The starting design is a nanobody modelled against a bacterial DUF5615 domain-containing protein. It rests on a mostly helical face of the target, with its CDR2 loop making most of the contacts. Nothing here was tested at the bench: all structures and effects on binding are computed.

Target sequence: MKVLLDESLPRRLKDALEGHDVSTVRDEDWDGKKNGELLELASGRFDVFVTPDQGFEHQQNLRRIDMGVIVLIAKTNRLVDYLPLVSRLLDALASRAAWPDHPRLRLTGRCT

Starting nanobody: EVQLVESGGGLVQAGGSLRLSCVASGIISSGSLMAWYRQPPGNERDWVATILQKLAVYADSVKGRFTVSRDNAKNTLYLQMNSLEPEDTATYYCWDQRNNIWGQGTLVTVSS

In silico complex, binder last:
């Protein structure tokens, strides 16, 4: 799948997403875009956007975009605290082809 | 069903090396998060290292001395331990997050 990572996520998370085409918001030169604007730009180009920013859960245009949004909420910003959430993300991505057209899956992480 | 069996522990002189193995019996997803923990005598179980895909993270106390790796074809998790110190003396356990299972442990004793 084509995965867009929020720039605020640890960059090494790409190494845990083998088998996917992963880009960051910065790789696309989209840093500084507002949440709604970012979603519109990414829609149709990416299959899923992954972010720690809970503000994306409340974006009203989520129903209009053709892209999943997954929010990762770790205990800390440390990479080790994100890894359990990424493991759950990998499971969700593996099953995505069996999902109905809508709605997109939401993922709120907890420490293991 | 699924079981984890650690091996490779033993008595080693300070400065020596050991390689621990953790063999899974049953179905373990290749994308599952796995980890090594250790329990020093009379102490609580401490985190050592975690691996997910190509991404490995380590406790500060073992960085640069220990390397975690995984051979998915053999359903085996490894811990290469170099420059061992008496403080590394512990029972070492492997853990699989998806099934929330632990091995029975393998004892490592580092003599001065």
């Amino acid at each position: 799948m084509k995965v867009l990572l929020d720039e605020s996520l640890p960059r090494r998370l790409k190494d845990a997403l083998e088998g996917h085409d992963v880009s960051t918001v910065r790789d696309e030169d989209w840093d500084g875009k507002k949440n709604g604007e970012l979603l519109e730009l990414a829609s149709g180009r990416f299959d899923v956007f992954v972010t720690p920013d809970q503000g994306f859960e409340h974006q009203q245009n989520l129903r209009r975009i053709d892209m999943g949004v997954i929010v990762l909420i770790a205990k800390t910003n440390r990479l080790v605290d994100y890894l359990p959430l990424v493991s759950r993300l990998l499971d969700a991505l593996a099953s995505r082809a069996a999902w109905p057209d809508h709605p997109r899956l939401r993922l709120t992480g907890r420490c293991t | 069903e699924v079981q984890l069996v650690e091996s490779g522990g033993g008595l080693v002189q300070a400065g020596g090396s050991l390689r621990l193995s953790c063999v899974a019996s049953g179905i373990i997803s290749s994308g599952s998060l796995m980890a090594w923990y250790r329990q020093p005598p009379g102490n609580e179980r401490d985190w050592v290292a975690t691996i997910l895909q190509k991404l490995a993270v380590y406790a500060d106390s073992v960085k640069g001395r220990f390397t975690v790796s995984r051979d998915n074809a053999k359903n085996t998790l490894y811990l290469q331990m170099n420059s061992l110190e008496p403080e590394d003396t512990a029972t070492y356990y492997c853990w699989d997050q998806r099934n929330n299972i632990w091995g029975q442990g393998t004892l490592v004793t580092v003599s001065s």

Residues are numbered sequentially along each chain, not by an antibody scheme. In the binder's CDR2, Leu52, Leu55 and Val57 cover a nonpolar patch that includes the target's Ala16, Leu79, Leu83, Val86 and Leu90, while Lys54 forms a salt bridge with the target's Glu18. The binder's Leu33 (CDR1) and Trp47 (framework) touch the target's Leu83 and Val80 respectively, and its Arg98 (CDR3) pairs with the target's Asp91. Every swap is in the binder, and each mutant is compared with the parent, the best design so far.

Is Leu55Arg/Arg98Lys likely to make the binder stickier? No, likely far less sticky. In the parent, Leu55 nestles among the target's Arg12, Asp15, Ala16, Leu79 and Leu83, and Arg98 bridges to its Asp91. The mutant has no reliable docked position. Arginine would bring charge into a partly greasy pocket beside another arginine, and the shorter lysine may reach Asp91 less well. Either could be responsible.

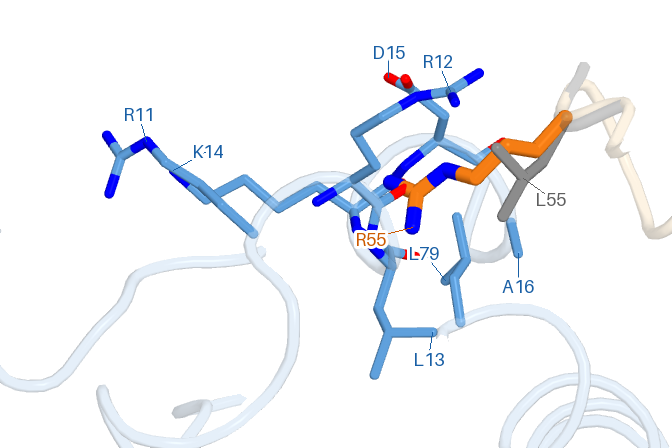
Leu55Arg on the parent's pose near the target's Arg12, Asp15 and Leu79, with the old side chain gray, the new one orange and target residues blue. Here and below, any dashes link polar atoms that lie close in one sampled model; a bond that most other predictions lack is treated as absent in the text.

Is Leu33Phe/Leu52Gly a tighter or a looser binder than the parent? Much looser, by prediction. Leu33 lies against the target's Leu83 and Pro84, and Leu52 spans its Ala16, Leu83, Val86, Ser87 and Leu90. No dependable complex emerges after the swaps. Glycine probably leaves a hollow over this patch, and the phenylalanine ring may crowd its own site.

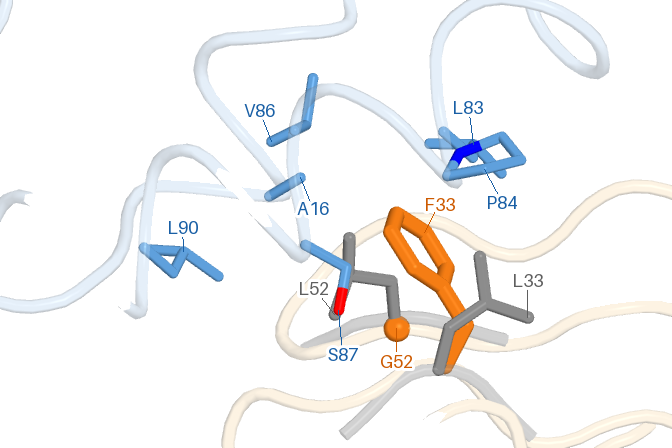
Leu33Phe/Leu52Gly on the parent's pose, with the target's Leu83, Pro84, Val86 and Leu90.

Does Leu52Glu/Ala56Gly bind more strongly or more weakly? Far more weakly, the model predicts, and its placement is uncertain. Ala56 only grazes the target's Arg12, so little direct contact is at stake there, though glycine may slacken the loop. The likelier problem is a carboxylate at 52, costly to strip of water and bury against the target's Val86 and Leu90.

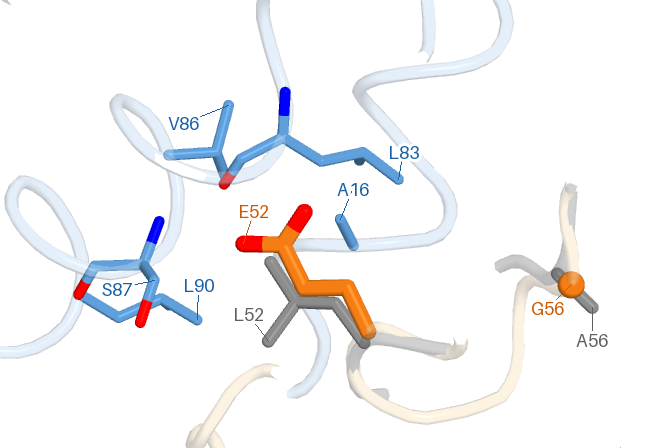
Leu52Glu/Ala56Gly on the parent's pose, with the target's Ala16, Val86 and Leu90.

Up, down or flat: what does Gln53Asn/Ala56Ile do to binding? Up, in the prediction, and this mutant becomes the parent. Gln53 leaned on the target's Ala16, Glu18 and Leu90. The shorter Asn53 gives up Leu90 but hydrogen-bonds to the backbone of Ala16. Ile56 bonds through its own backbone to the target's Arg12, perhaps because a branched side chain steadies the loop. The binder's Gln97 also gains a hydrogen bond to the target's Ser87, and its Thr50 meets Leu83, while Leu33 and Leu52 shed some packing. The new hydrogen bonds plausibly explain the gain, but neither swap can claim it alone.

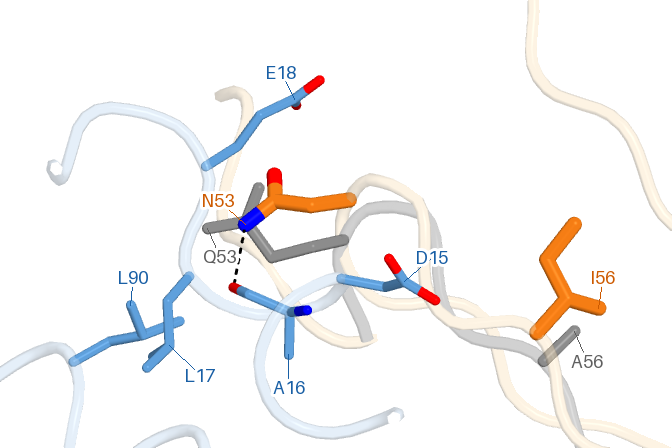
Gln53Asn/Ala56Ile beside the target's Asp15, Ala16, Glu18 and Leu90.

Weaker or stronger: the binder with Leu52Gly/Leu55Val? Predicted to be much weaker, with no convincing pose. In the new parent, Leu52 covers the target's Ala16, Val86 and Leu90, and Leu55 touches its Arg12, Asp15, Ala16 and Leu79. Shrinking both probably removes too much of the loop's nonpolar surface.

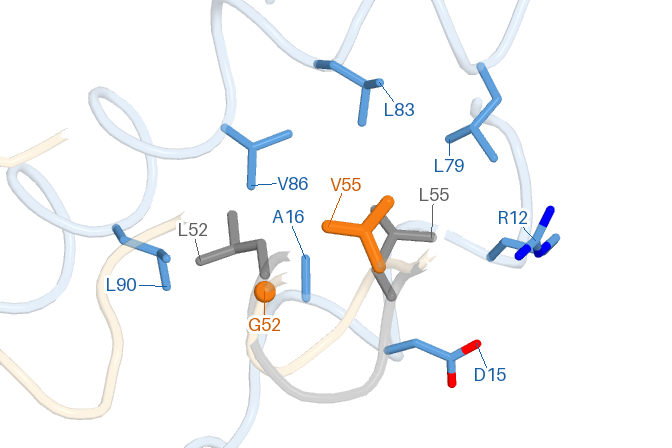
Leu52Gly/Leu55Val on the parent's pose, with the target's Ala16, Leu79, Val86 and Leu90.

Should Leu55Asp/Ile56Asp make the binder stickier? No, it is likely less sticky. The binder docks differently, with Asp55 forming a salt bridge to the target's Arg12 in place of leucine's broad packing. Asp56 makes no lasting contact, so the backbone bond at that position is gone. An exposed ion pair seems a poor trade for a filled pocket and a hydrogen bond.

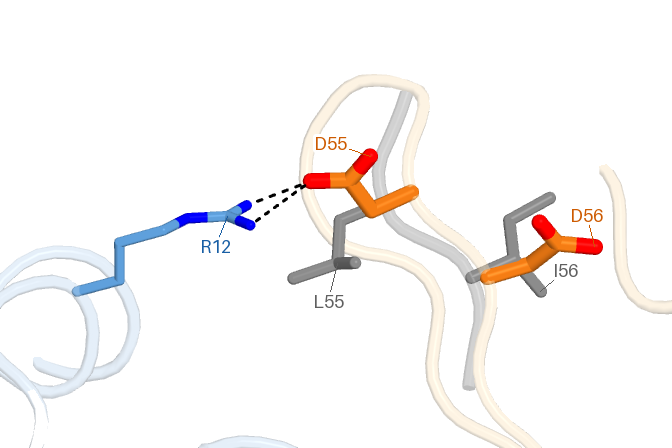
Leu55Asp/Ile56Asp by the target's Arg12, with the parent laid onto the mutant's pose.

Relative to the parent, is Leu52Glu/Asn53Tyr tighter or looser? Far looser, as modelled, and it cannot be placed with confidence. Glutamate again puts charge where Leu52 meets the target's Val86 and Leu90. Tyrosine replaces the small amide bonded to the target's Ala16 backbone with a large ring, so both swaps may contribute.

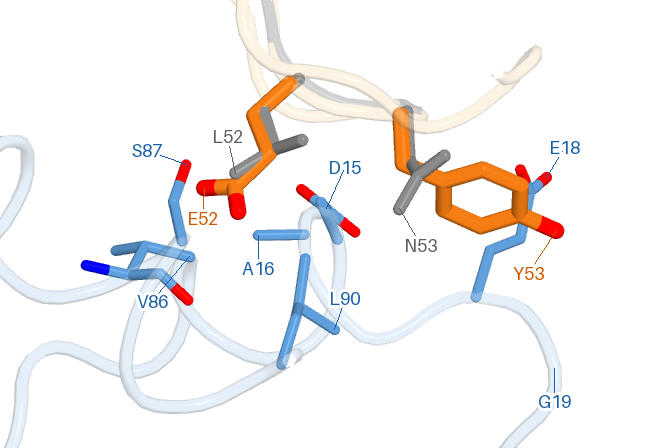
Leu52Glu/Asn53Tyr on the parent's pose, with the target's Ala16, Glu18, Val86 and Leu90.

Is Leu33Thr/Leu55Phe a stronger or a weaker binder? A much weaker one, by prediction. Leu33 only brushed the target, whereas Thr33 hydrogen-bonds to the backbone of its Leu83. Phe55 keeps the target's Asp15 and Ala16 and adds Leu83, but loses Arg12 and Leu79. The binder's Trp95 and Gln97 now touch the target's Pro84, while Leu52 and Asn53 both leave Ala16, breaking the asparagine's hydrogen bond. The bulky ring may be prying CDR2 out of its seat.

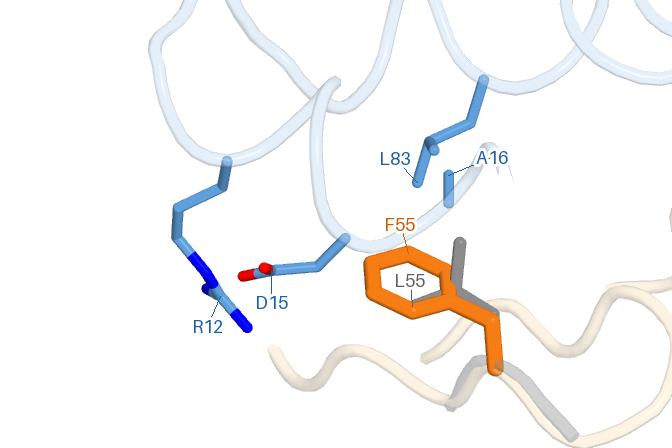
Leu55Phe near the target's Arg12, Asp15, Ala16 and Leu83, with the parent laid onto the mutant's pose.

Does binding go up, go down or stay flat with Leu52Pro/Arg98Lys? Predicted binding drops sharply, and no trustworthy pose remains. Proline restricts the backbone and has no amide hydrogen, so it could distort the loop where Leu52 meets the target's Ala16, Val86 and Leu90. Lys98 keeps the charge that pairs with the target's Asp91 but lacks arginine's forked tip. Their shares of the loss cannot be separated.

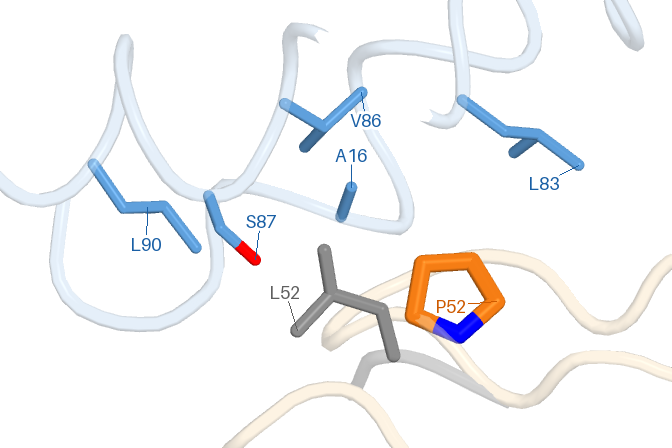
Leu52Pro on the parent's pose, with the target's Ala16, Val86 and Leu90.

Weaker or stronger with Asn53Glu/Ile56Leu? Neither: predicted binding is about level, and the parent stays. The binder adopts another pose, in which Glu53 leaves the target's Ala16 and Glu18 for a salt bridge with its Arg12. Leu56 has no steady contact, so both hydrogen bonds from these positions disappear. The new arrangement apparently compensates, though these contacts alone do not show how.

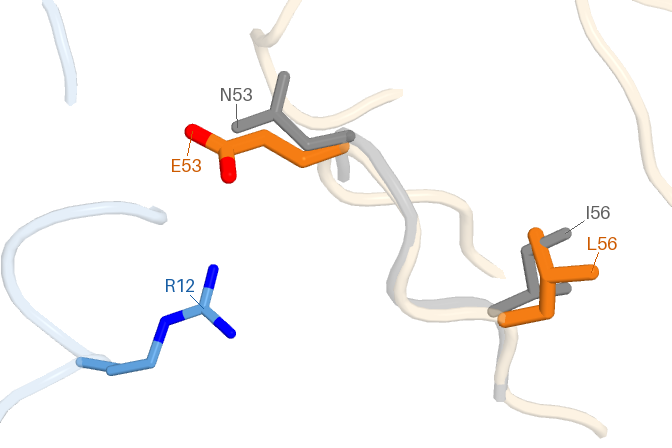
Asn53Glu/Ile56Leu by the target's Arg12, with the parent laid onto the mutant's pose.

Is Asn53Arg/Leu55Asp likely to be stickier? No, likely less so. In an altered pose, Arg53 pairs with the target's Glu18 and Asp55 with its Arg12. The charges match, but the asparagine's hydrogen bond and the leucine's packing are lost. Salt bridges at a surface compete with water, which may be why they fall short.

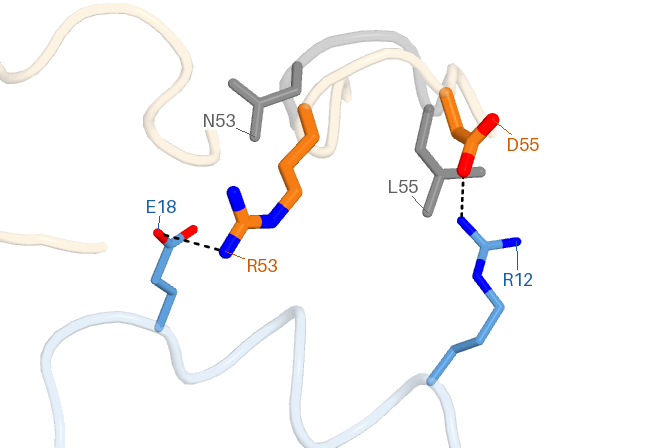
Asn53Arg/Leu55Asp with the target's Arg12 and Glu18, the parent laid onto the mutant's pose.

Tighter or looser than the parent: Leu55Asn/Arg98Asn? Much looser, the model expects, and it settles on no clear complex. Asparagine at 55 is close to leucine in shape but polar, a doubtful partner for the target's Ala16 and Leu79. At 98 it is short and neutral, and cannot form the salt bridge to the target's Asp91.

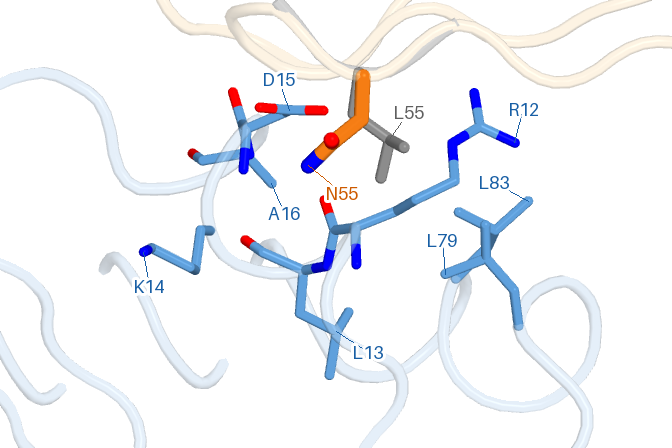
Leu55Asn on the parent's pose, among the target's Arg12, Asp15, Ala16 and Leu79.

Is Leu55Arg/Ile56Thr stronger or weaker? Far weaker in the prediction, with no secure pose. Threonine keeps isoleucine's branching and could in principle keep its backbone bond to the target's Arg12. Suspicion falls more on Arg55, which replaces the leucine lying against the target's Leu79, here with the binder's Arg98 intact.

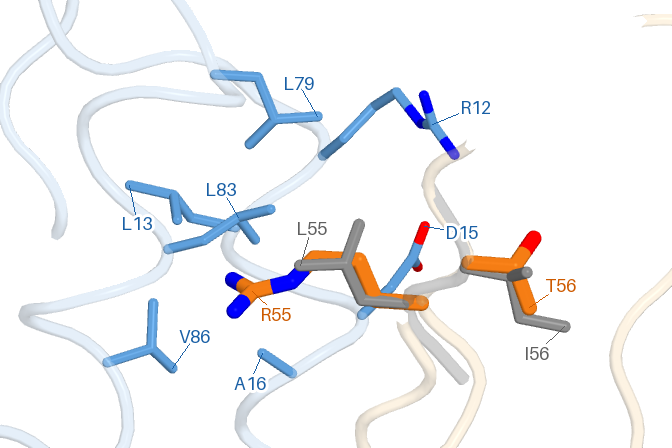
Leu55Arg/Ile56Thr on the parent's pose, with the target's Arg12, Asp15 and Leu79.

Up, down or flat for Lys54Ala/Gln97Asn? Steeply down, by prediction. Ala54 preserves lysine's backbone-to-backbone hydrogen bond and packing with the target's Asp15, and adds a backbone bond to its Glu18. The binder's Leu55 also picks up the target's Leu83. Asn97, however, only skims the target's Ser87, to which glutamine was hydrogen-bonded. That lost bond may matter, as may removing a positive charge near two acidic target residues, but the contacts hardly account for so large a fall.

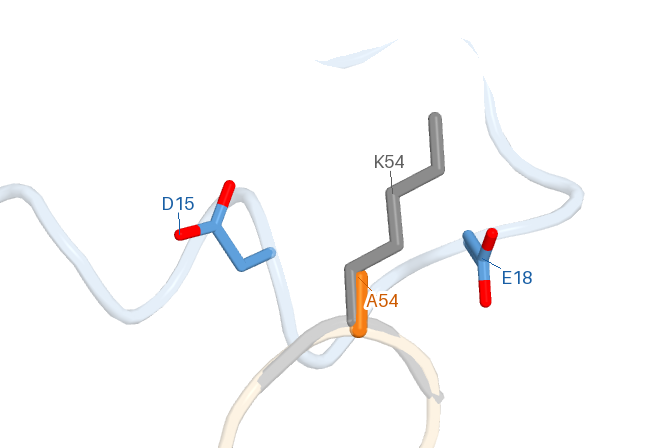
Lys54Ala beside the target's Asp15 and Glu18.

Weaker or stronger: the binder carrying Leu52Val/Leu55Ile? Weaker, as computed. Val52 keeps the target's Val86 and trades Ala16 and Leu90 for Leu83. Ile55 keeps leucine's partners and also adds Leu83. The binder gains packing on the target's Val80 and Pro84, but Thr50 leaves Leu83, Asn53 stops packing against Ala16, and Lys54 loses its backbone bond to Asp15. Even these gentle swaps seem to shift the loop away from its polar anchors.

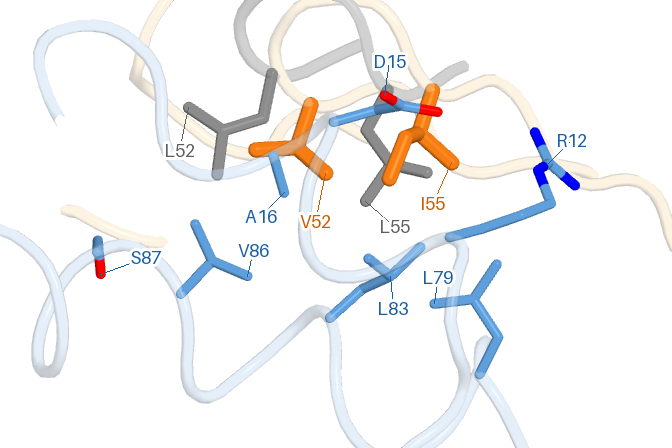
Leu52Val/Leu55Ile among the target's Asp15, Ala16, Leu79, Leu83 and Val86.

Would Asn53Gly/Leu55Asp make the binder stickier? No, it is expected to be less sticky. Gly53 has no stable contact where asparagine bonded to the target's Ala16. Asp55 once more exchanges leucine's packing for a salt bridge to the target's Arg12 in a changed pose. With three different companion swaps, this aspartate has gone with the same rearranged contact and a predicted loss, which suggests that it is the common cause.

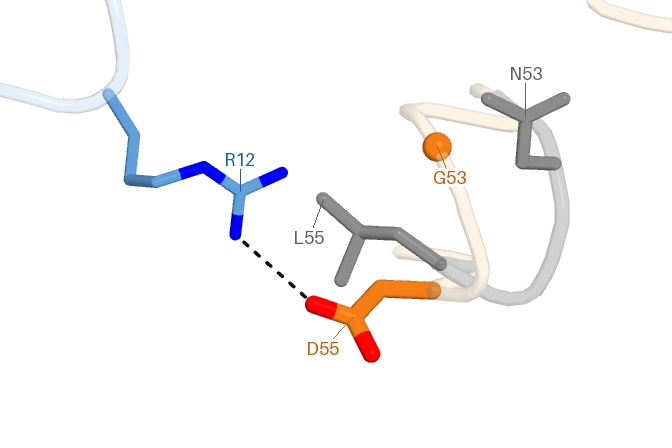
Asn53Gly/Leu55Asp by the target's Arg12, with the parent laid onto the mutant's pose.

Is Gly31Ser/Leu52Val a tighter or a looser binder? Much tighter, by prediction, and it becomes the parent, carrying Asn53 and Ile56 along. Ser31 in CDR1 just grazes the target's Leu90, as glycine did. Val52 keeps the target's Val86 but gives up Ala16 and Leu90. These contacts do not explain the gain; serine may stiffen CDR1, or valine may let CDR2 settle better. Val52 accompanied a predicted loss when paired with Ile55, so its company matters, and neither swap here can be credited alone.

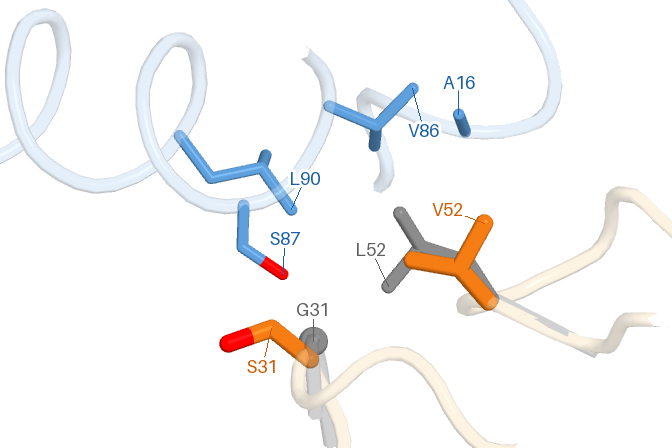
Gly31Ser/Leu52Val near the target's Ala16, Val86, Ser87 and Leu90.

Stronger or weaker than this parent: Leu55Arg/Ile56Asp? Far weaker, the model predicts, with no credible docking. Leu55 now adds a backbone-to-backbone hydrogen bond with the target's Asp15 to its packing, and Ile56 still bonds to the target's Arg12. Although the new charges look complementary to those two residues, they probably disrupt a fit that rests on shape and backbone position.

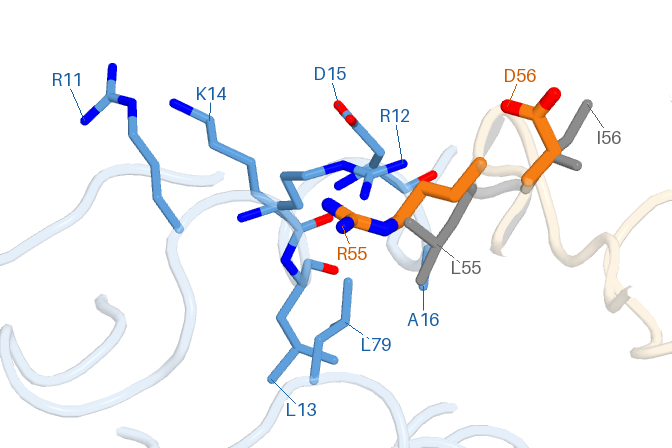
Leu55Arg/Ile56Asp on the parent's pose, with the target's Arg12, Asp15, Ala16 and Leu79.

Does Lys54Glu/Tyr58Pro send binding up or down, or leave it flat? Far down, as predicted. Glu54 retains the backbone bond to the target's Asp15 and the packing on Asp15 and Glu18, but sets a negative charge close to Glu18. Position 58 has no persistent target contact before or after, though proline could disturb the strand leaving CDR2. The binder's Leu33 also slips off the target's Leu83. Repulsion and backbone strain are both plausible causes.

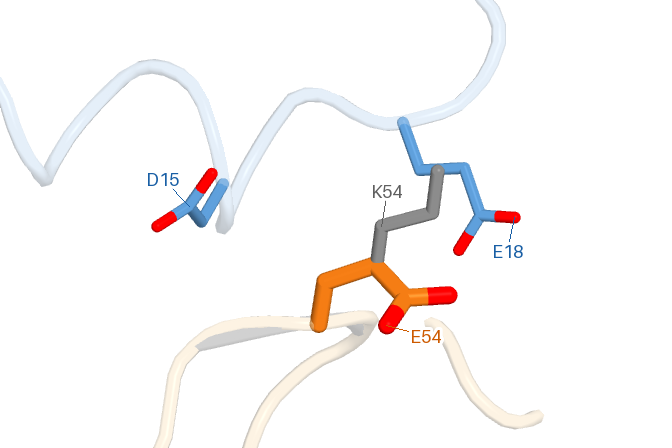
Lys54Glu beside the target's Asp15 and Glu18.

The best design overall is the starting nanobody with Gly31Ser/Leu52Val/Gln53Asn/Ala56Ile. It is predicted to bind far better than the start, through a confidently modelled interface.

Final sequence: EVQLVESGGGLVQAGGSLRLSCVASGIISSSSLMAWYRQPPGNERDWVATIVNKLIVYADSVKGRFTVSRDNAKNTLYLQMNSLEPEDTATYYCWDQRNNIWGQGTLVTVSS

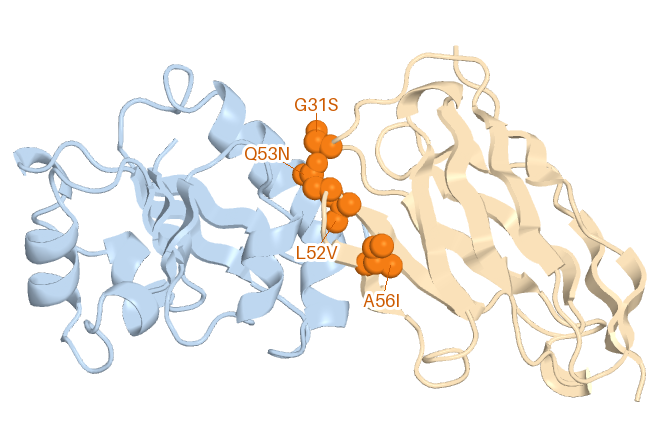
The final complex, with the target pale blue, the binder pale orange and the side chains that differ from the start as orange spheres.

The predictions favor a binder whose CDR2 lays medium-sized nonpolar side chains on the target's helices: Val52 on Val86, Leu55 between Arg12, Asp15, Ala16 and Leu79, and Val57 on Leu79 and Leu83. The binder's Leu33, Thr50 and Trp47 extend this cover over the target's Leu83 and Val80. Hydrogen bonds appear to hold the loop in register, from a small amide at 53 to the target's Ala16 backbone, and from the backbone of binder residues 54 to 56 to its Asp15 and Arg12. At the rim, the predictions favor keeping Lys54 near the target's Asp15 and Glu18, Gln97 bonded to its Pro84 and Ser87, and Arg98 paired with its Asp91. Ser31 and Ile56 belong to the favored combination, though the roles of their side chains are uncertain.

Because the swaps came in pairs, the cautions are inferences. The predictions argue against glycine, proline or glutamate at binder position 52, an acid at 54, shorter side chains at 97 and 98, and giving up packing to gain a salt bridge. Above all they favor leucine at 55, since every mutant that replaced it, whether with a charged, polar, aromatic or other aliphatic residue, is predicted to bind more weakly.